Student: How does a binder hold a site where greasy side chains alternate with exposed backbone groups that would otherwise hydrogen-bond to water? The target is the galactitol-specific EIIB component of the PTS system, from Bacillota, and the binder is a 92-residue minibinder.

Target sequence: MKTIIVACGSGIATSTILNAKLEELLKRHGIDHRLIQCSLNELDSYLSEADLIVSSMQIMRELPVPKLLGIAYLTGIGEEELNRKIIESLLK

Starting binder: SPEARRQLAYANEAVIFGIRRATKKAGGKPKPEDVKRFTREELEARGASPETKRIINRALRKVNDDAGMKRLARMFKKAEDPEHFLRLLKNN

Structure prediction before any mutation:
């Protein structure tokens, strides 16, 4: 079971898009998973459970969990590269 | 202020969804003219203030070719929150 935090700074629409893209990707790769949606302010509450963070905005501070910027899913540009990075991070 | 925060969200979302619409129309890499047109439509739909529209339209004047699109993409990669995003747009 892999736990991914979906961290958004604003807007229900952006978190919805990130969740849908992640769900589709992880199901396609047969990865047993759980998605936790939270705001950036809530992030610390879930870090101990998480294997990966995918965020709508850049997180500059150091974290004990890998983090990736999910902008490619929001714009539709560069999604395959983001897909590859996500899978690599989860299967390390 | 609440209104200022709302305008920042409008600006960020309008650009994101403008790009997304242009990407969907092209079936891949979006055309700069579509990015500009759809972003303006998203600003209108959200009721963006005249000041917000001026800032975004000024930034969009530079989105005419591959270099302009790459510059816009870099701003998204750097942005930590909607206010930071708007500052990047104003300075570029």
């Amino acid at each position: 079971m892999k736990t991914i935090i979906v961290a958004c700074g604003s807007g229900i629409a952006t978190s919805t898009i990130l969740n849908a893209k992640l769900e589709e990707l992880l199901k396609r790769h047969g990865i047993d998973h759980r998605l936790i949606q939270c705001s950036l302010n809530e992030l610390d509450s879930y870090l101990s459970e998480a294997d990966l963070i995918v965020s709508s905005m850049q997180i500059m501070r150091e974290l004990p969990v890998p983090k990736l910027l999910g902008i490619a899913y929001l714009t539709g540009i560069g999604e395959e590269e983001l897909n590859r990075k996500i899978i690599e991070s989860l299967l390390k | 202020s609440p209104e200022a925060r709302r305008q920042l969200a409008y600006a960020n979302e309008a650009v994101i969804f403008g790009i997304r619409r242009a990407t969907k129309k092209a079936g891949g890499k979006p055309k700069p003219e579509d990015v500009k047109r759809f972003t303006r439509e998203e600003l209108e739909a959200r009721g963006a203030s005249p000041e917000t529209k001026r800032i975004i339209n000024r930034a969009l004047r530079k989105v005419n070719d591959d270099a302009g699109m790459k510059r816009l993409a870099r701003m998204f990669k750097k942005a930590e929150d909607p206010e930071h995003f708007l500052r990047l747009l104003k300075n570029n």

Tutor: It has to cover the nonpolar surface while supplying partners for the polar groups it buries. Every structure and outcome here comes from a computed model, plausible but unverified by measurement.

At the start, the binder's first helix lays Ile16, Phe17 and Ile19 against target Ala13, Ile17, Leu74 and Thr75, while its Arg20 and Thr23 hydrogen-bond to the target backbone from Tyr73 to Thr75. The backbone of binder Lys77 and Ala79 bonds to target Gln58.

Student: Taking the binder's mutations in turn, what do Glu80 to Ala and Asp81 to Arg do to affinity?

Tutor: They lower predicted affinity. In this binder loop, Glu80 rests on target Met60 and Asp81 grazes target Met57, whereas the mutant cannot be placed reliably. Lost packing or the more positive charge could be responsible.

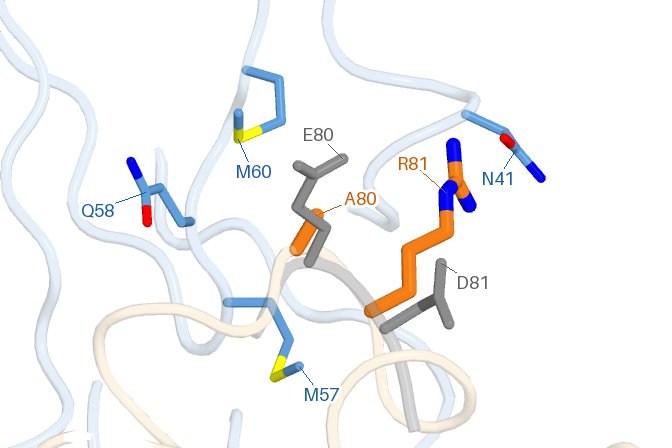
Binder Glu80 to Ala and Asp81 to Arg near target Met57, Gln58 and Met60, with old side chains gray, new ones orange and target residues blue. Here and below, any dashes link polar atoms that lie close in one sampled model; only those that persist from model to model count as bonds in the text.

Student: Are Glu13 to His, Arg20 to Met and Phe76 to Met good or bad news for binding?

Tutor: Bad news, as modelled, with no dependable placement. Originally, binder Glu13 skims target Gly11, binder Phe76 meets target Ile71, and binder Arg20 bonds to the backbone of target Tyr73 and Leu74. Methionine's side chain cannot donate those bonds, a plausible cause that this triple mutant does not isolate.

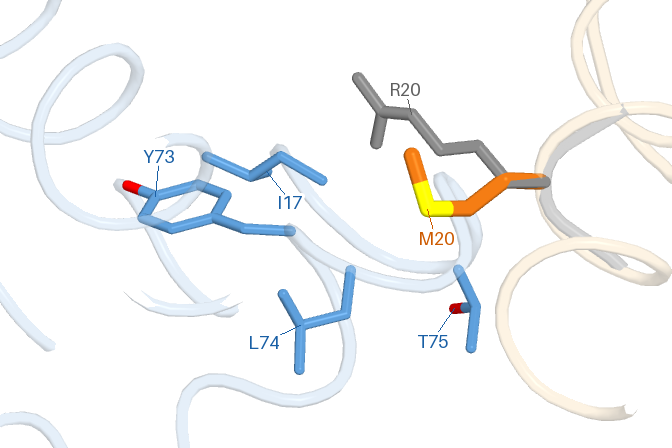
Binder Arg20 to Met, overlaid on the earlier pose, with target Ile17, Tyr73, Leu74 and Thr75.

Student: Predict the effect of Ile19 to Arg on complex formation.

Tutor: It is predicted to be disfavoured. Binder Ile19 sits against target Thr75, and with arginine no clear arrangement emerges. A long, charged side chain is probably costly to bury there.

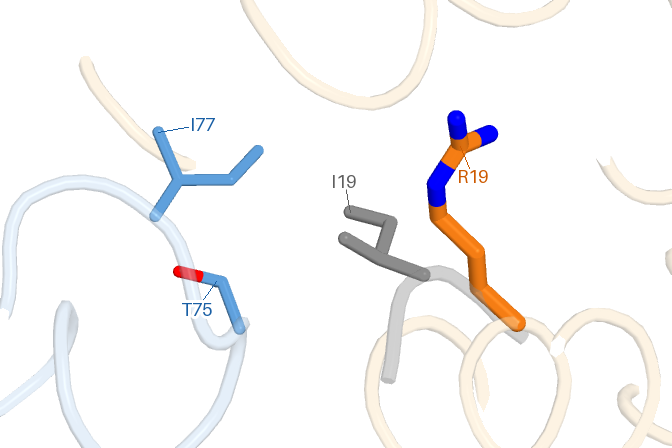
Binder Ile19 to Arg beside target Thr75 and Ile77.

Student: Say what Ala73 to Ile does to the interaction.

Tutor: It greatly tightens the predicted interaction, and this mutant becomes the running best. Alanine, in the binder's fourth helix, makes no steady contact, while isoleucine just reaches target Ile77. Binder Arg20 gains packing with target Leu74, and binder Glu80 with target Gln58, though binder Phe76 eases off target Ile71. So light a new contact suggests that the added bulk also helps seat the binder.

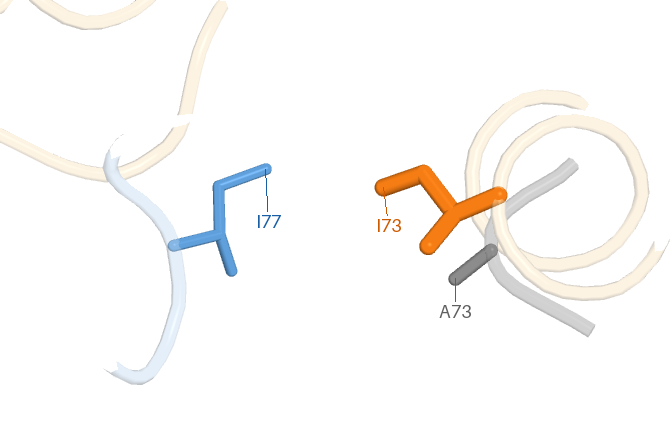
Binder Ala73 to Ile beside target Ile77.

Student: What do Thr23 to Ala and Lys77 to Glu do to affinity?

Tutor: They are expected to lower it. Without its hydroxyl, binder residue 23 loses the hydrogen bond to target Thr75, as well as its packing with target Gly76. Binder Glu77 keeps lysine's contacts with target Gln58, Leu69 and Ile71, but binder Phe17, Arg20 and Glu80 lose some packing. That points toward the threonine, although the charge reversal may contribute.

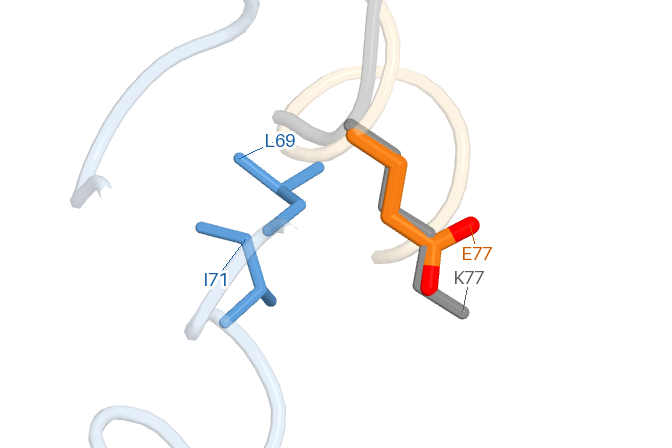
Binder Lys77 to Glu with target Leu69 and Ile71.

Student: What is the news for Asn12 to Ile, Pro30 to Val and Pro82 to Val?

Tutor: Very bad for predicted binding. Binder Asn12 brushes target Ser10 and Met57, and the prolines lie against target Ile77 and Met57 respectively. The mutant has no trustworthy placement. Proline restricts the backbone, so valine may preserve greasiness yet lose a useful shape, but the three effects cannot be separated.

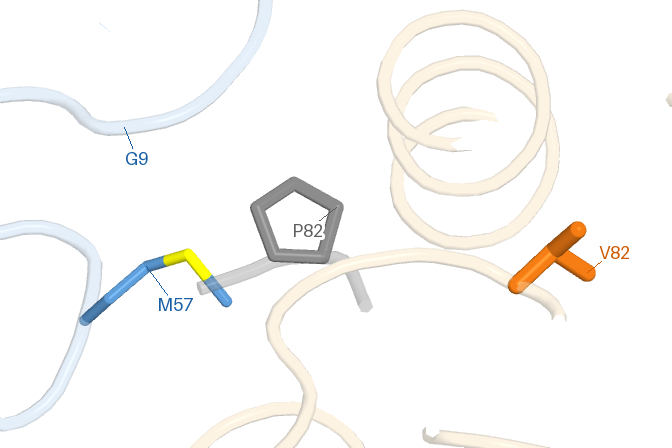
Binder Pro82 to Val, overlaid on the earlier pose, with target Gly9 and Met57.

Student: Predict how Phe76 to Trp affects complex formation.

Tutor: The complex is predicted to be disfavoured. Binder Phe76 only grazes target Ile71, while tryptophan presses against target Ile71, Leu74 and Thr75. However, binder Phe17 loses its packing with target Thr14, and binder Glu80 with target Gln58. The larger ring seems to gain local contact at the expense of the wider fit.

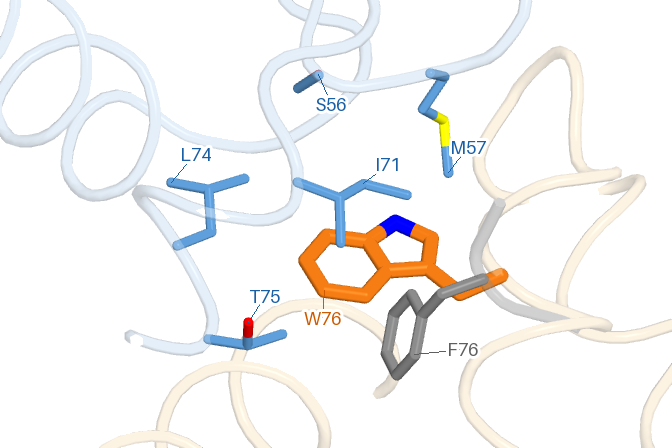
Binder Phe76 to Trp among target Met57, Ile71, Leu74 and Thr75.

Student: Say what Phe17 to Val and Ala79 to Gln do to the interaction.

Tutor: They loosen it greatly in the model, leaving the binder's position uncertain. Binder Phe17 spans target Ala13, Thr14 and Ile17, a patch valine is probably too short to cover. Binder Ala79 pairs backbone to backbone with target Gln58, so either mutation could do harm.

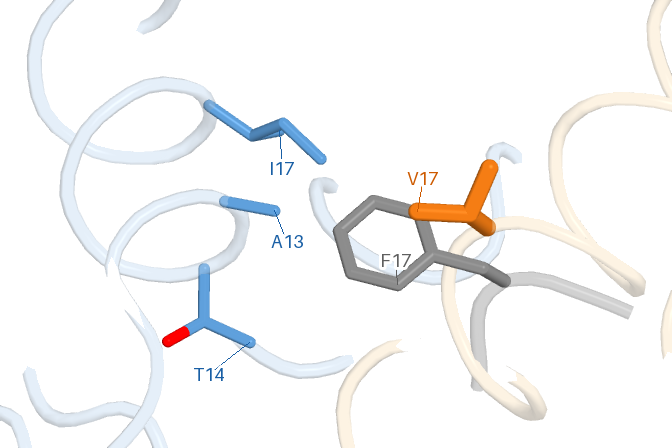
Binder Phe17 to Val with target Ala13, Thr14 and Ile17.

Student: What does Ala79 to Gly do to affinity?

Tutor: It sharply lowers predicted affinity, and no reliable complex emerges. Glycine could in principle make the same backbone bond to target Gln58. Removing the methyl group may leave the binder's loop too flexible to hold that bond in place.

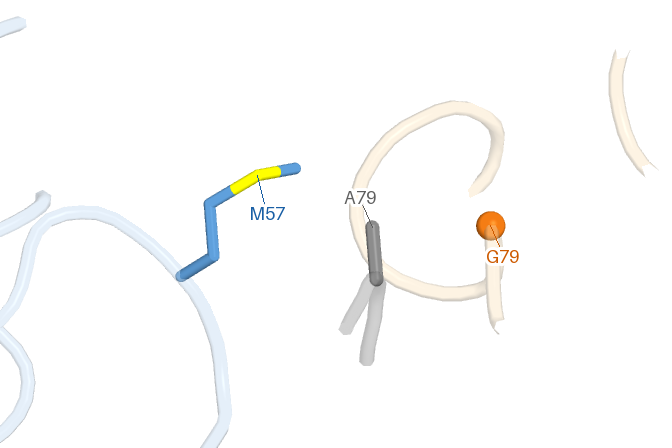
Binder Ala79 to Gly, overlaid on the earlier pose, near target Met57.

Student: Is Lys78 to Arg good or bad news for binding?

Tutor: Neither, by prediction, so lysine stays. Both residues carry a positive charge at the end of the binder's fourth helix, and both only skim target Gln58.

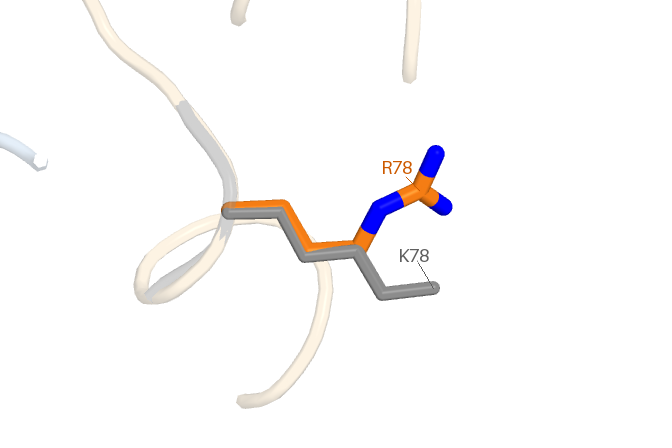
Binder Lys78 to Arg, with no target residue near enough to draw.

Student: Predict the outcome of Ala79 to Leu.

Tutor: Complex formation is predicted to be strongly disfavoured. The mutant cannot be positioned with confidence, so the fate of the bond to target Gln58 is unknown. Leucine may be too bulky where the two backbones approach so closely.

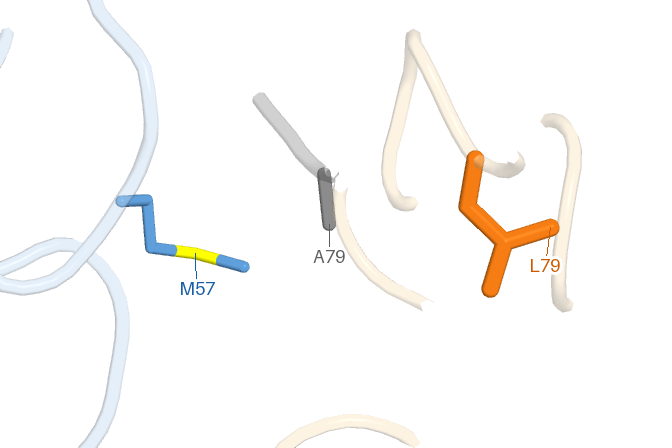
Binder Ala79 to Leu, overlaid on the earlier pose, near target Met57.

Student: Say what Phe17 to Ile, Arg20 to Leu and Lys77 to Gly do together.

Tutor: They greatly loosen the modelled interaction, and no settled arrangement remains. The binder gives up the ring covering target Ala13, Thr14 and Ile17, the arginine bonding to target Tyr73 and Leu74, and the lysine chain lying across target Leu69 and Ile71. Removing a positive charge near target Lys21 apparently cannot compensate.

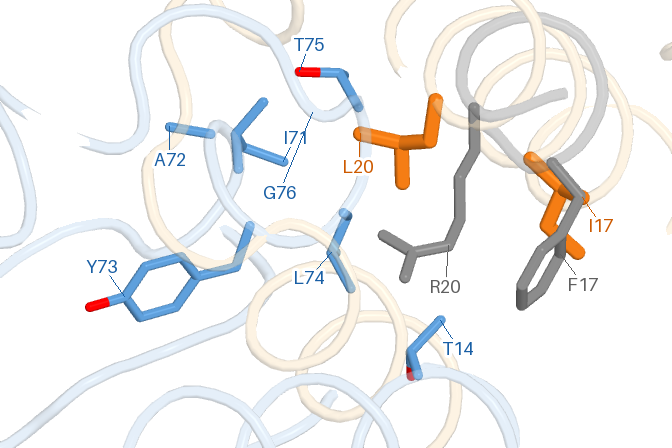
Binder Arg20 to Leu and Phe17 to Ile, overlaid on the earlier pose, with target Thr14, Tyr73, Leu74 and Thr75.

Student: What do Phe76 to Leu and Lys77 to Gln do to affinity?

Tutor: They raise predicted affinity substantially, and both join Ile73 in the running best. Binder Leu76 lightly touches target Thr75 as well as Ile71, and binder Gln77 keeps lysine's contacts with target Gln58, Leu69 and Ile71. These small differences do not explain so large a gain. Leucine may fit more easily than a ring, but neither mutation appears alone.

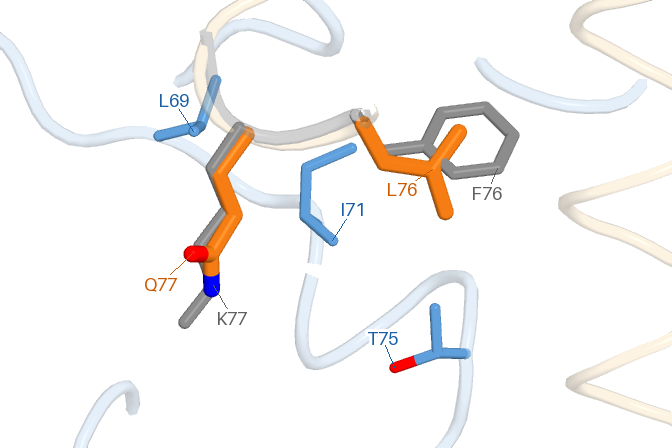
Binder Phe76 to Leu and Lys77 to Gln with target Leu69, Ile71 and Thr75.

Student: What news do Glu13 to Val, Arg20 to Met and Glu80 to Asp bring?

Tutor: Very bad news for predicted binding, and the binder sits differently. Its residue 13 moves from beside target Ser10 and Gly11 onto Met57. Binder Met20 makes only glancing contacts in place of arginine's hydrogen bonds, and the shorter binder Asp80 loses the packing with target Gln58 and Met60. Every mutant lacking Arg20 fares badly, suggesting an anchor, though other mutations always accompany its loss.

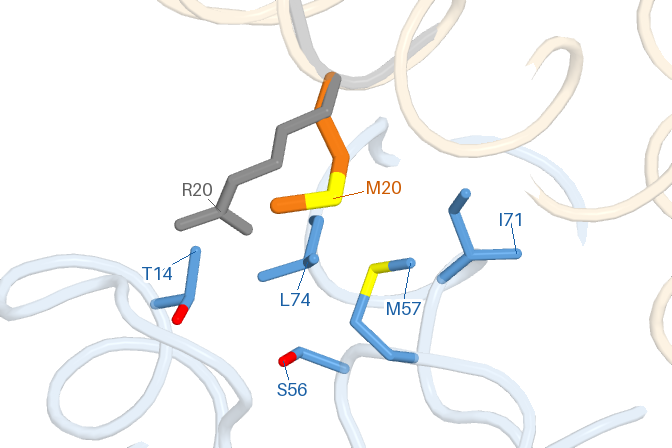
Binder Arg20 to Met, with the old binder overlaid on the new pose, near target Thr14, Ser56, Met57 and Leu74.

Student: Predict the effect of Ala79 to Gln by itself.

Tutor: Complex formation is predicted to be strongly disfavoured. The backbone bond to target Gln58 survives, glutamine adds packing with target Met57, and binder Glu13 gains a bond to target Gly11, so the contacts do not explain the loss. Taken with glycine and leucine, this suggests that the loop needs alanine's combination of small size and backbone restraint.

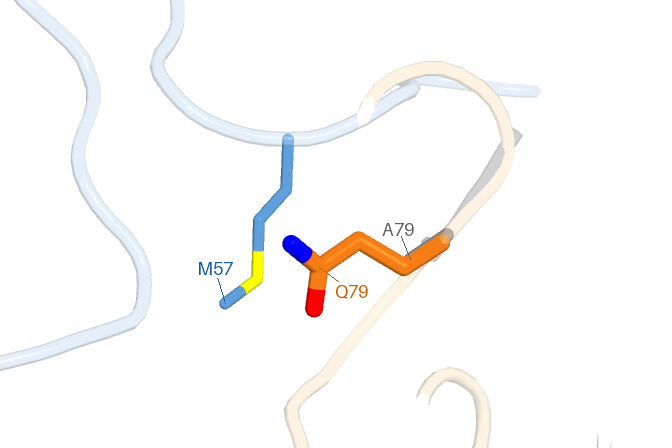
Binder Ala79 to Gln beside target Met57.

Student: Say what Ile19 to Ser does to the interaction.

Tutor: It is expected to loosen it greatly. Serine still meets target Thr75, but the binder shifts. Its Ile73 and Leu76 settle onto target Ile77 and Ile71, while its Phe17 loses packing with target Ala13 and Ile17, and its Gln77 with target Leu69. Since arginine also fares poorly, moderate nonpolar bulk here probably keeps the first helix aligned.

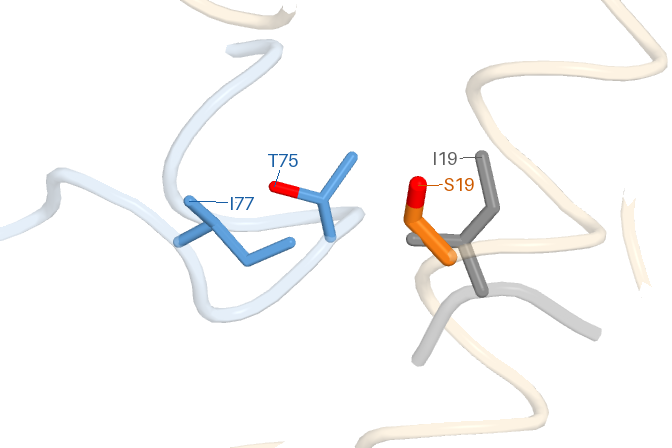
Binder Ile19 to Ser with target Thr75 and Ile77.

Student: What do Tyr10 to Ala, Ile56 to Val and Gln77 to Lys do to affinity?

Tutor: They raise predicted affinity, and all three enter the running best. Binder positions 10 and 56, in the first and third helices, make no lasting target contact before or after. The restored Lys77 has the same partners as glutamine, and binder Glu13 gains a hydrogen bond to the backbone of target Gly11. The benefit may be indirect, and no single mutation can take the credit.

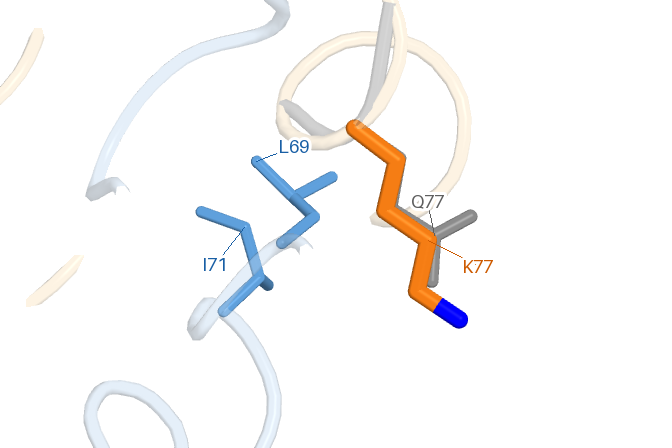
Binder Gln77 to Lys with target Leu69 and Ile71.

Student: Is Asp81 to Tyr good or bad news for binding?

Tutor: Neither, as computed, and the running best stands. Either residue in this binder loop merely brushes target Met57, so the ring seems to find little to cover.

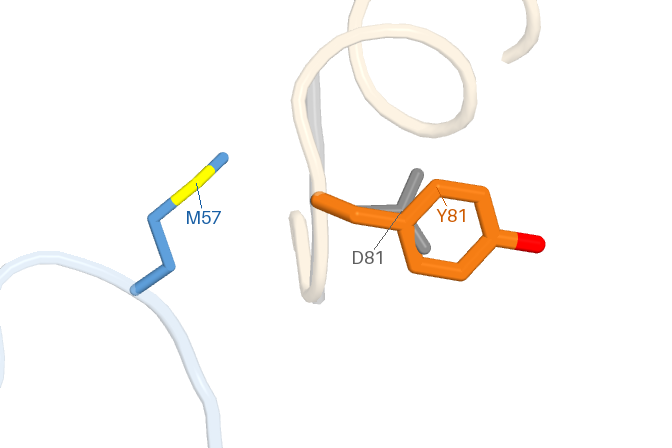
Binder Asp81 to Tyr near target Met57.

Student: Predict the outcome of Lys31 to Ser, Ile73 to Leu and Asp81 to Thr.

Tutor: They are predicted to leave complex formation about the same and are not kept. Binder loop residue 31 still has no steady contact, and binder residue 81 still grazes target Met57. Binder Leu73 meets target Ile77 more fully than isoleucine does, without evident gain, so either branched side chain may serve.

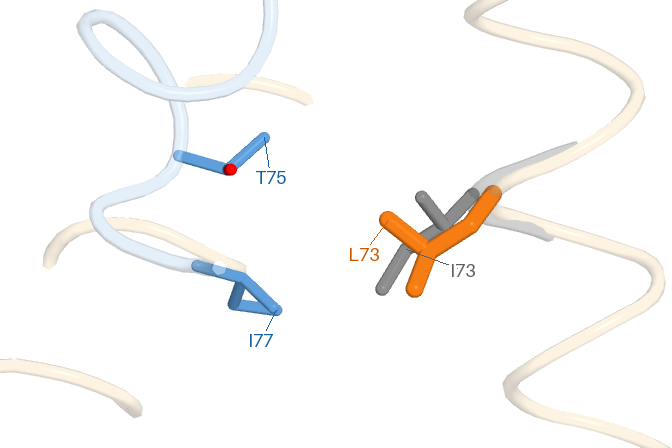
Binder Ile73 to Leu with target Thr75 and Ile77.

Student: Which design is best overall?

Tutor: The one carrying Tyr10 to Ala, Ile56 to Val, Ala73 to Ile and Phe76 to Leu. It is predicted to bind far better than the start, with a confidently modelled interface.

Its sequence is: SPEARRQLAAANEAVIFGIRRATKKAGGKPKPEDVKRFTREELEARGASPETKRIVNRALRKVNDDAGMKRLIRMLKKAEDPEHFLRLLKNN

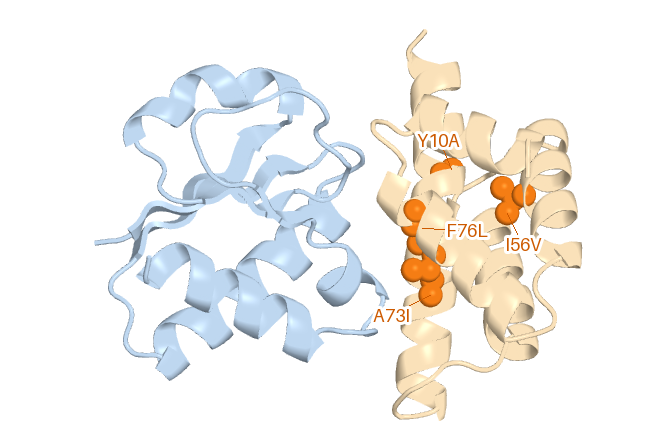
The whole final complex, with the target pale blue, the binder pale orange and side chains that differ from the start as orange spheres.

Student: What does this target want from a binder?

Tutor: The predictions favour a first helix that combines nonpolar cover with hydrogen bonds to the target backbone. Binder Ile16 and Ile19 cover target Leu74 and Thr75, and binder Phe17 spans target Ala13, Thr14 and Ile17. Binder Arg20 and Thr23 bond to the target's Tyr73 to Thr75 stretch, and binder Glu13 to target Gly11.

Further along the binder, they favour a branched aliphatic residue at 73, leucine at 76, and lysine or glutamine at 77 lying across target Leu69 and Ile71. Binder Ala79 pairs with the backbone of target Gln58, binder Glu80 reaches target Met60, and the binder's prolines at 30 and 82 meet target Ile77 and Met57. Binder positions 78 and 81 appear more tolerant.

The predictions argue against arginine or serine at binder position 19, tryptophan at 76, and either shrinking or enlarging Ala79. On the less direct evidence of combined mutations, they also favour leaving binder Phe17, Arg20 and Thr23 in place.